# Fitting a minibinder to 3-dehydroquinate dehydratase

A phenylalanine sits in a loop between a strand and a helix of 3-dehydroquinate dehydratase from Campylobacter jejuni. It marks one end of the site where our 66-residue minibinder lies.

Target sequence: MKIMIIQGPNVNMLGVREVGIYGAMKMEEIHEQMKLAASQNNVELDFFQSNFEGEIVDKIQECLGTVDGIIINAAGYTHTSVAIRDAIAAVALPTIEVHISNVYRREEFRQKSLIAPVCSGTIVGFGPFGYHLALMGIIQICEQIKNLRAMQQAQQTNK

Starting binder: GLTMSEIEEDEDGYVNITINAEVTLKSGETLYIQAHFRLKDLSEARDVARNLFELIRDYIQREFYN

Here is the predicted structure of the unmutated complex.
Amino acid sequence: MKIMIIQGPNVNMLGVREVGIYGAMKMEEIHEQMKLAASQNNVELDFFQSNFEGEIVDKIQECLGTVDGIIINAAGYTHTSVAIRDAIAAVALPTIEVHISNVYRREEFRQKSLIAPVCSGTIVGFGPFGYHLALMGIIQICEQIKNLRAMQQAQQTNK
Amino acid sequence: GLTMSEIEEDEDGYVNITINAEVTLKSGETLYIQAHFRLKDLSEARDVARNLFELIRDYIQREFYN
């Protein structure tokens, strides 16, 4: 099983600014903790960060046929990007959206997610722990899809 | 506290599950945290929700209550 972790604009600045909102933990530290949890589950992780919408779209498209699921924190693009939403819908991979802070307590324009409707789940306000929750959730969702497909194939071959 | 609401299947056959937590810190600040899942199969949705609820409960107990 392989999961792609996509980090949007400014996530590479975690632990540098707005520590009171986002906490002190750096993106690289979050990624290292996720690698430890994934190794215990025989799951391979790949990581990508970009400030550019088009690079995020391209990375999502590359996931088709190469990974089993996506964990995404699209940051500011969450609220504006139809392009990222449409890319997620087009690849149709299990996807969990993560936000470190509770976006529903911030500015009104941050309260709408264009990405949530095409995701299997959305996790907000858990800080860096939100990525661990997303990892455990996406592994379980991907295993359930695999098991359902195996059962369907067995039923078809048995009749 | 920590609450889980389970919503029956929507018109498209999906099960919606929301886990909400409200945690009051020692500073007096309140954290509002949420996990929401929309899953196609009710029996499997319950298993995912239960496992994540337990992880969230254990995390909140460890990090905010002793």

All structures and outcomes here are computed, so experiments might tell a different story.

That phenylalanine is target F126. Next to it, the binder's fourth strand pairs with the target backbone: binder Q34, H36 and R38 hydrogen-bond to target V124, T122 and S120, respectively. The binder's first helix runs along the target's helical surface from F129 to Q144. Each step makes one edit to the current lead, the best binder so far.

## Step 1: L39Y

Our calculations indicate that L39Y disfavors complex formation. Binder L39, on the pairing strand, rests against target I141. With tyrosine, the binder cannot be placed reliably, so a poor fit for the larger ring is only a guess. Leucine stays.

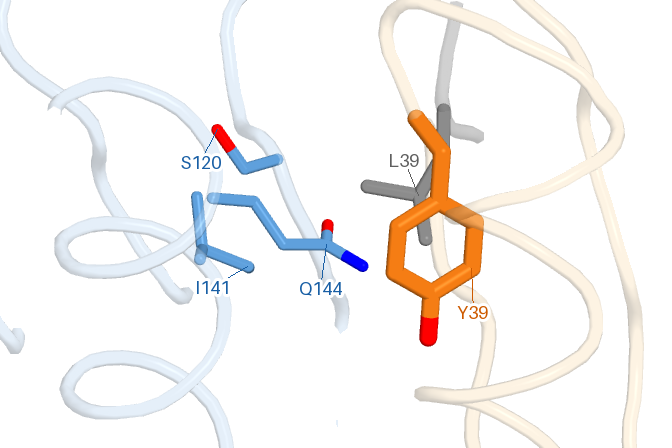
L39Y near target S120, I141 and Q144, with the old side chain gray, the new one orange and target residues blue. Each close-up shows one of several predicted models, with close polar atoms joined by dashes; only those that persist from model to model count as bonds in the text.

## Step 2: E44I

With E44I in place, predicted binding rises sharply. The glutamate on the binder helix touches target Q144 and shares a backbone hydrogen bond with it. Isoleucine gives up that bond but nestles against target I141, Q144 and I145, while binder D41 reaches target L148. A nonpolar side chain probably suits these isoleucines better than a charge does. This variant becomes the current lead.

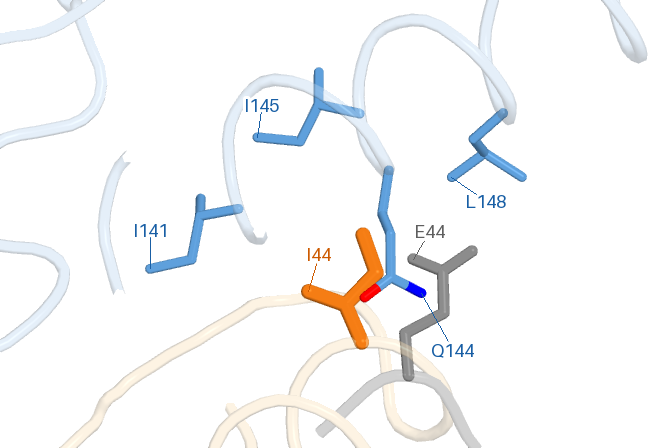
E44I with target I141, Q144, I145 and L148.

## Step 3: L39R

What happens to modelled binding with L39R is that it drops steeply. Arginine adds a hydrogen bond to target S120 but leaves target I141, and binder D41 loses target L148. The polar bond appears a poor trade for hydrophobic packing, and L39 remains.

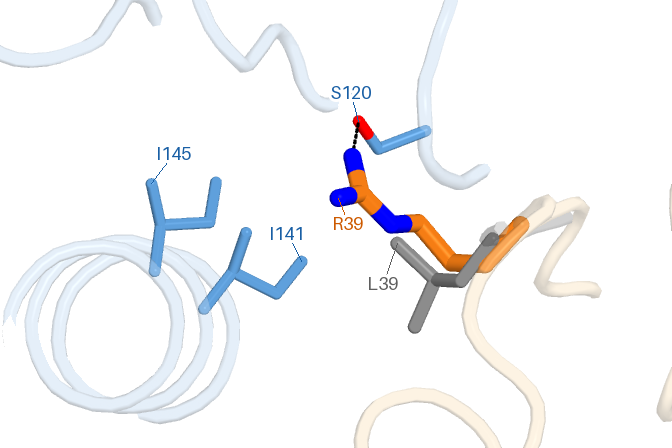
L39R with target S120, I141 and I145.

## Step 4: I44Y

It seems that I44Y, placed in the current lead, is very unfavorable to predicted binding. Tyrosine keeps target Q144 and extends to L148, but abandons I141 and I145. The ring may be too long to settle where isoleucine does, and I44 is kept.

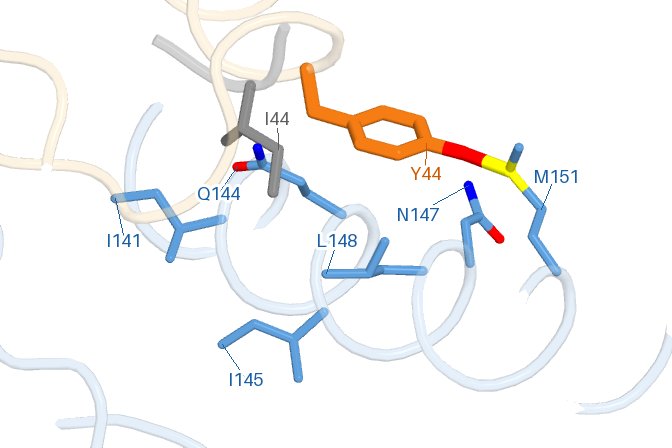
I44Y with target I141, Q144, I145, N147, L148 and M151.

## Step 5: Y59W

After Y59W, computed binding improves. In the current lead, this tyrosine on the binder helix touches only target F129. Tryptophan spans both F129 and F126, plausibly because its broader ring covers more of the aromatic patch. Binder L52 also gains target M136. The edit carries forward.

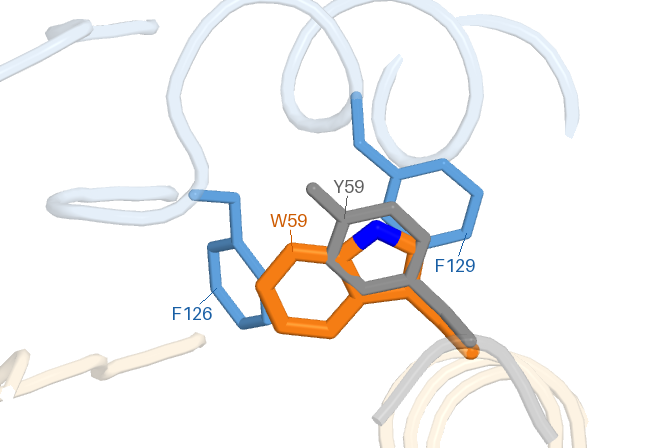
Y59W with target F126 and F129.

## Step 6: I33M

The calculations indicate that I33M favors complex formation. Both side chains lie against target G125 and F126, so the local contacts don't explain the gain. Flexible methionine may let the strand settle differently: binder Y32 regains a backbone hydrogen bond to target N102, though binder E29 leaves target Y104. M33 joins the current lead.

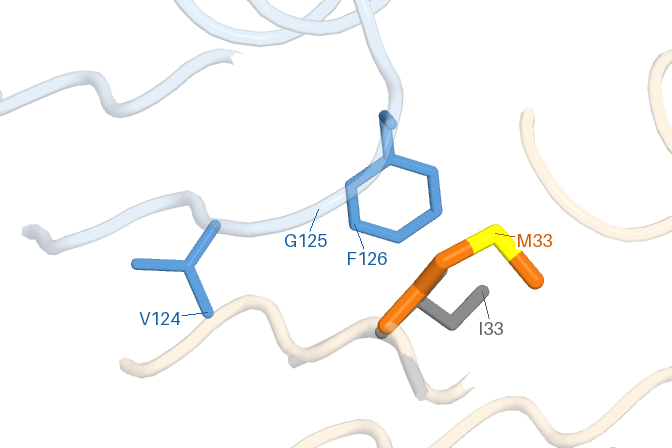
I33M with target V124, G125 and F126.

## Step 7: I44S

With I44S in place, predicted binding falls. Serine hydrogen-bonds to target Q144 but no longer reaches I141 or I145. Binder D47 loses its own bond to target Q144, and binder V48 parts from target G137 and I141. Hydrophobic coverage again seems worth more than a polar bond, and I44 stays.

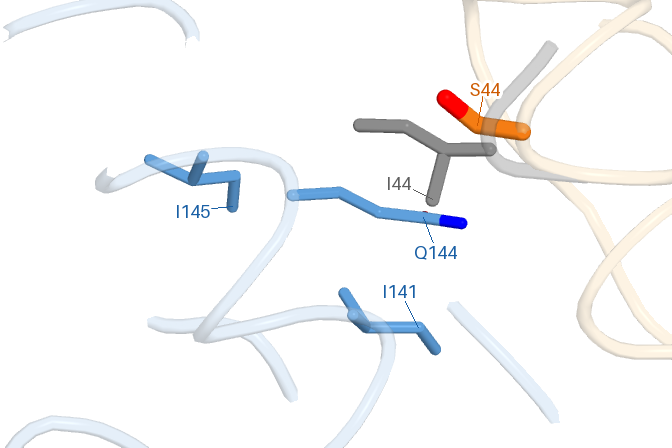
I44S with target I141, Q144 and I145.

## Step 8: F37L

What happens to modelled binding with F37L is that it stays about level. On the binder strand, phenylalanine leans on target G121, whereas leucine only grazes S120 and G121. The binder helix also sheds some packing, so the contacts don't explain the tie. The current lead keeps F37.

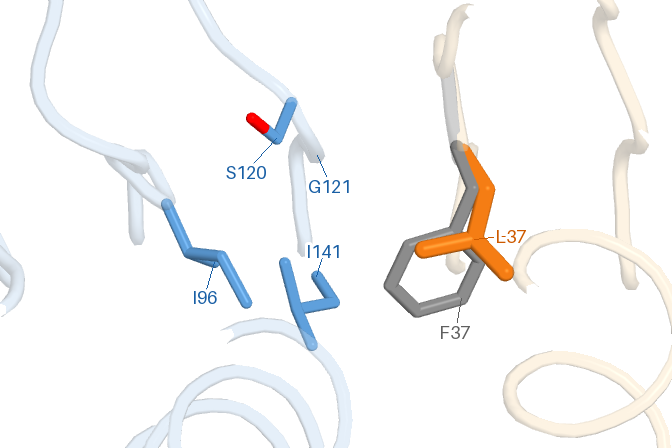
F37L with target I96, S120, G121 and I141.

## Step 9: R38L

R38L appears unfavorable to computed binding. Leucine preserves the backbone pairing with target S120 but cannot replace arginine's hydrogen bond to the backbone of target P117. That loss is a likely cause, although packing also shifts around binder F37, V48 and L52. Arginine is retained.

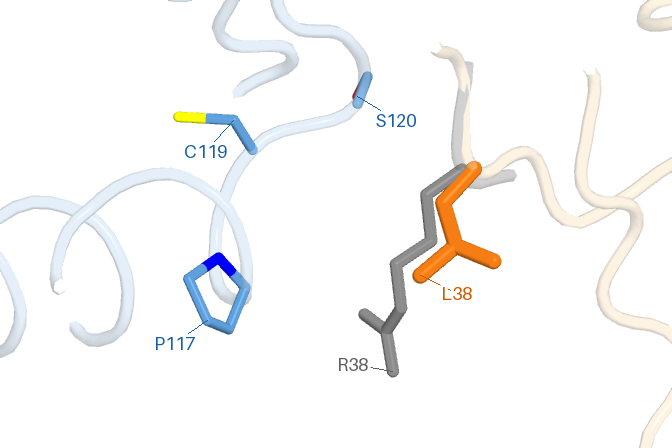
R38L with target P117, C119 and S120.

## Step 10: F37K

After F37K, predicted binding deteriorates badly. No dependable arrangement of the complex emerges to compare with the ring's contact on target G121. Placing a charge in largely nonpolar surroundings could be the problem. The edit is dropped.

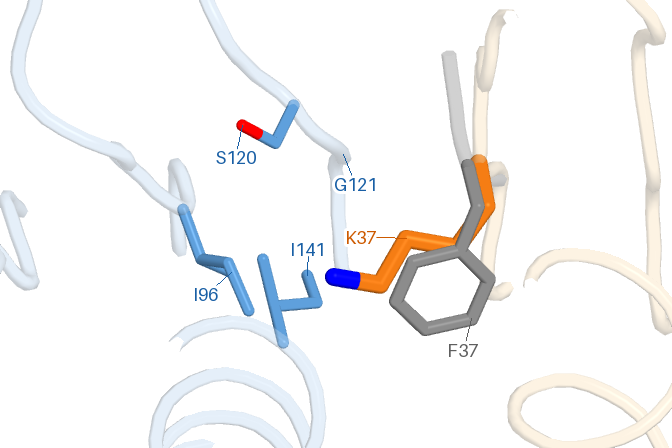
F37K with target I96, S120, G121 and I141.

## Step 11: F37Y

Our calculations indicate that F37Y disfavors complex formation. The ring still meets target G121, but binder V48 slips off target G137. Since leucine is tolerated and lysine is not, the added hydroxyl's polarity is a reasonable suspect. F37 stays.

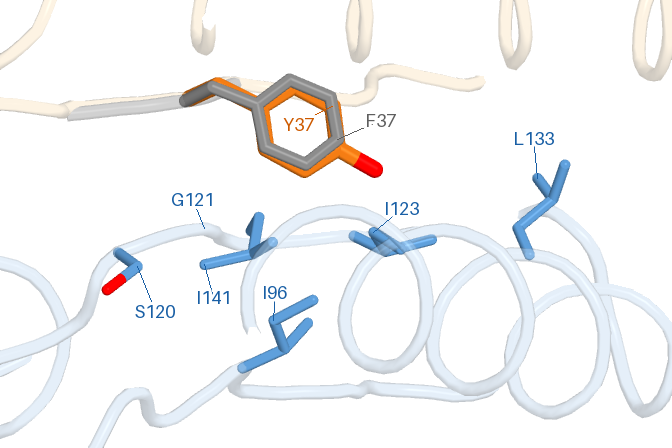
F37Y with target I96, S120, G121, I123, L133 and I141.

## Step 12: R38P

With R38P in place, modelled binding plunges. Proline touches target S120, but the backbone pairing there disappears, as does the bond to target P117. Proline has no backbone NH to donate and fits strands poorly, which may be why it costs more than leucine. The current lead stands.

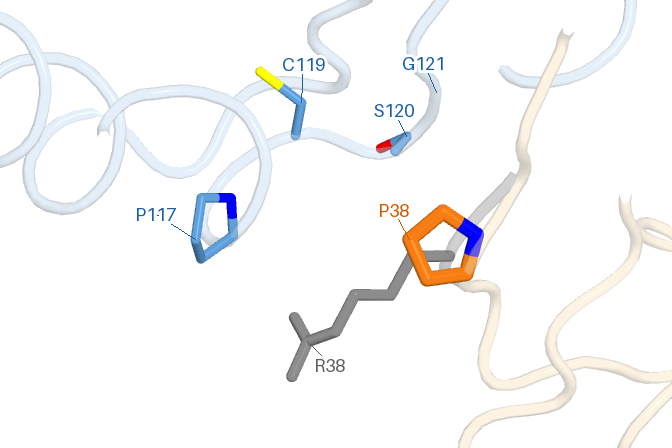
R38P with target P117, C119, S120 and G121.

## Step 13: D47S

What D47S does to predicted binding is very little. This position on the binder helix trades a hydrogen bond to target Q144 for one to Q140, and binder F37 picks up target I141. Either glutamine may be an adequate partner. With no clear gain, D47 remains.

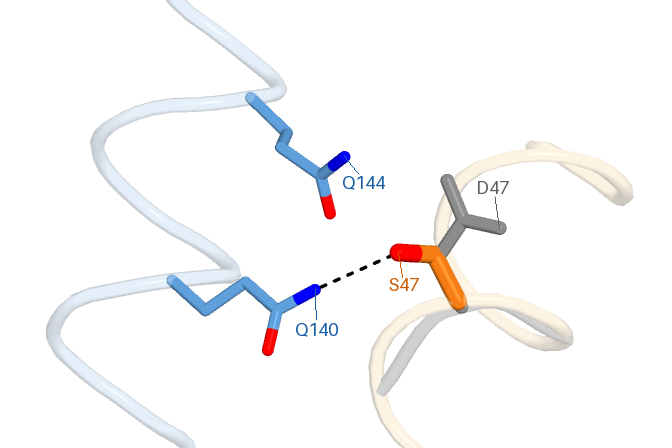
D47S with target Q140 and Q144.

## Step 14: I56E

It seems that I56E is highly unfavorable to computed binding. From the binder helix, glutamate touches target F126 and L133 just as isoleucine does. The penalty probably comes from pulling a carboxylate out of water to face nonpolar side chains. Isoleucine stays.

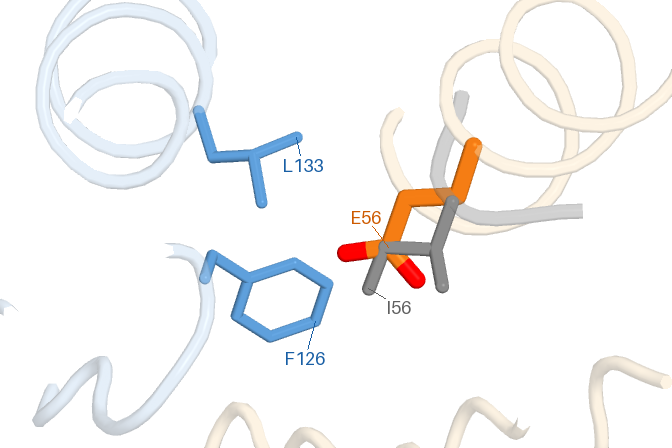
I56E with target F126 and L133.

## Step 15: T30I

After T30I, predicted binding remains comparable. At this position early in the pairing strand, neither threonine nor isoleucine makes lasting contact with the target, which fits the indifference. T30 is kept.

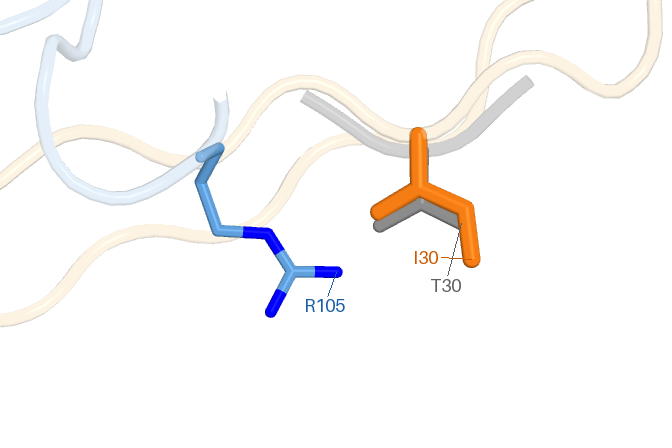
T30I with target R105.

## Step 16: R38V

The calculations indicate that R38V works against complex formation. Valine generally suits strands and keeps the backbone pairing with target S120, yet like leucine it forfeits the bond to target P117. Binder F37 gains packing while L39, V48 and L52 lose some. The missing bond again looks relevant, and R38 remains.

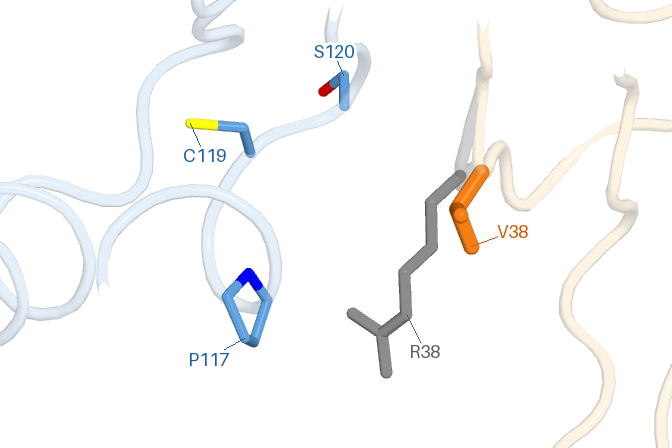
R38V with target P117, C119 and S120.

## Step 17: Y32D

With Y32D in place, modelled binding stays roughly level. Aspartate loses tyrosine's packing against target R105 but keeps the backbone hydrogen bond to N102, while binder D47 adds packing against target Q144. The ring seems dispensable at this strand position, but the current lead is unchanged.

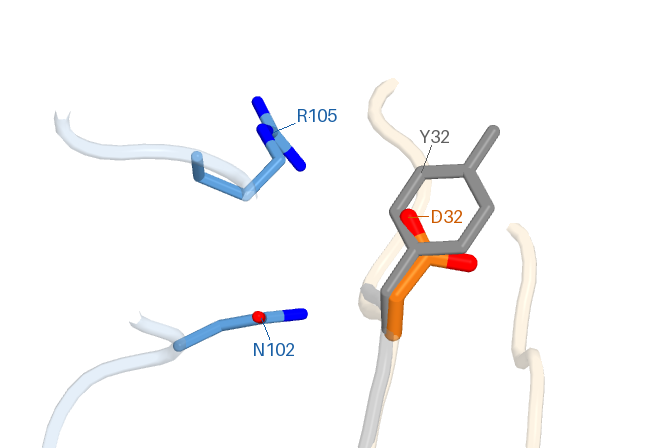
Y32D with target N102 and R105.

## What this target wants

The best design is E44I+Y59W+I33M, which ranks far above the start and has a confidently predicted interface.

Final binder: GLTMSEIEEDEDGYVNITINAEVTLKSGETLYMQAHFRLKDLSIARDVARNLFELIRDWIQREFYN

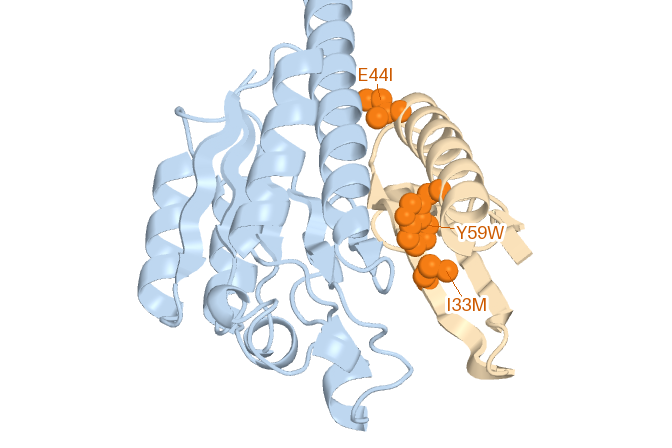
The final complex, with the target pale blue, the binder pale orange and side chains that differ from the start as orange spheres.

The predictions favor a paired strand beside a helix with a hydrophobic face. On the strand, binder positions 34, 36 and 38 supply the backbone pairing. Arginine is the best residue tried at 38, where it also reaches target P117. Methionine is preferred to isoleucine at binder position 33, phenylalanine or leucine suits 37, and leucine suits 39.

On the binder helix, the predictions favor isoleucine at 44 against target I141 and I145, isoleucine at 56 against target F126 and L133, and tryptophan at 59 across target F126 and F129. Binder V48, L52 and L55 complete that face, though they are not varied here. Binder positions 30, 32 and 47 tolerate the substitutions tried.

The predictions argue against charges at binder positions 37, 39, 44 and 56, tyrosine at 37, 39 and 44, and proline at 38. They also discourage giving up packing on target I141 for a new hydrogen bond, as with serine at 44 or arginine at 39.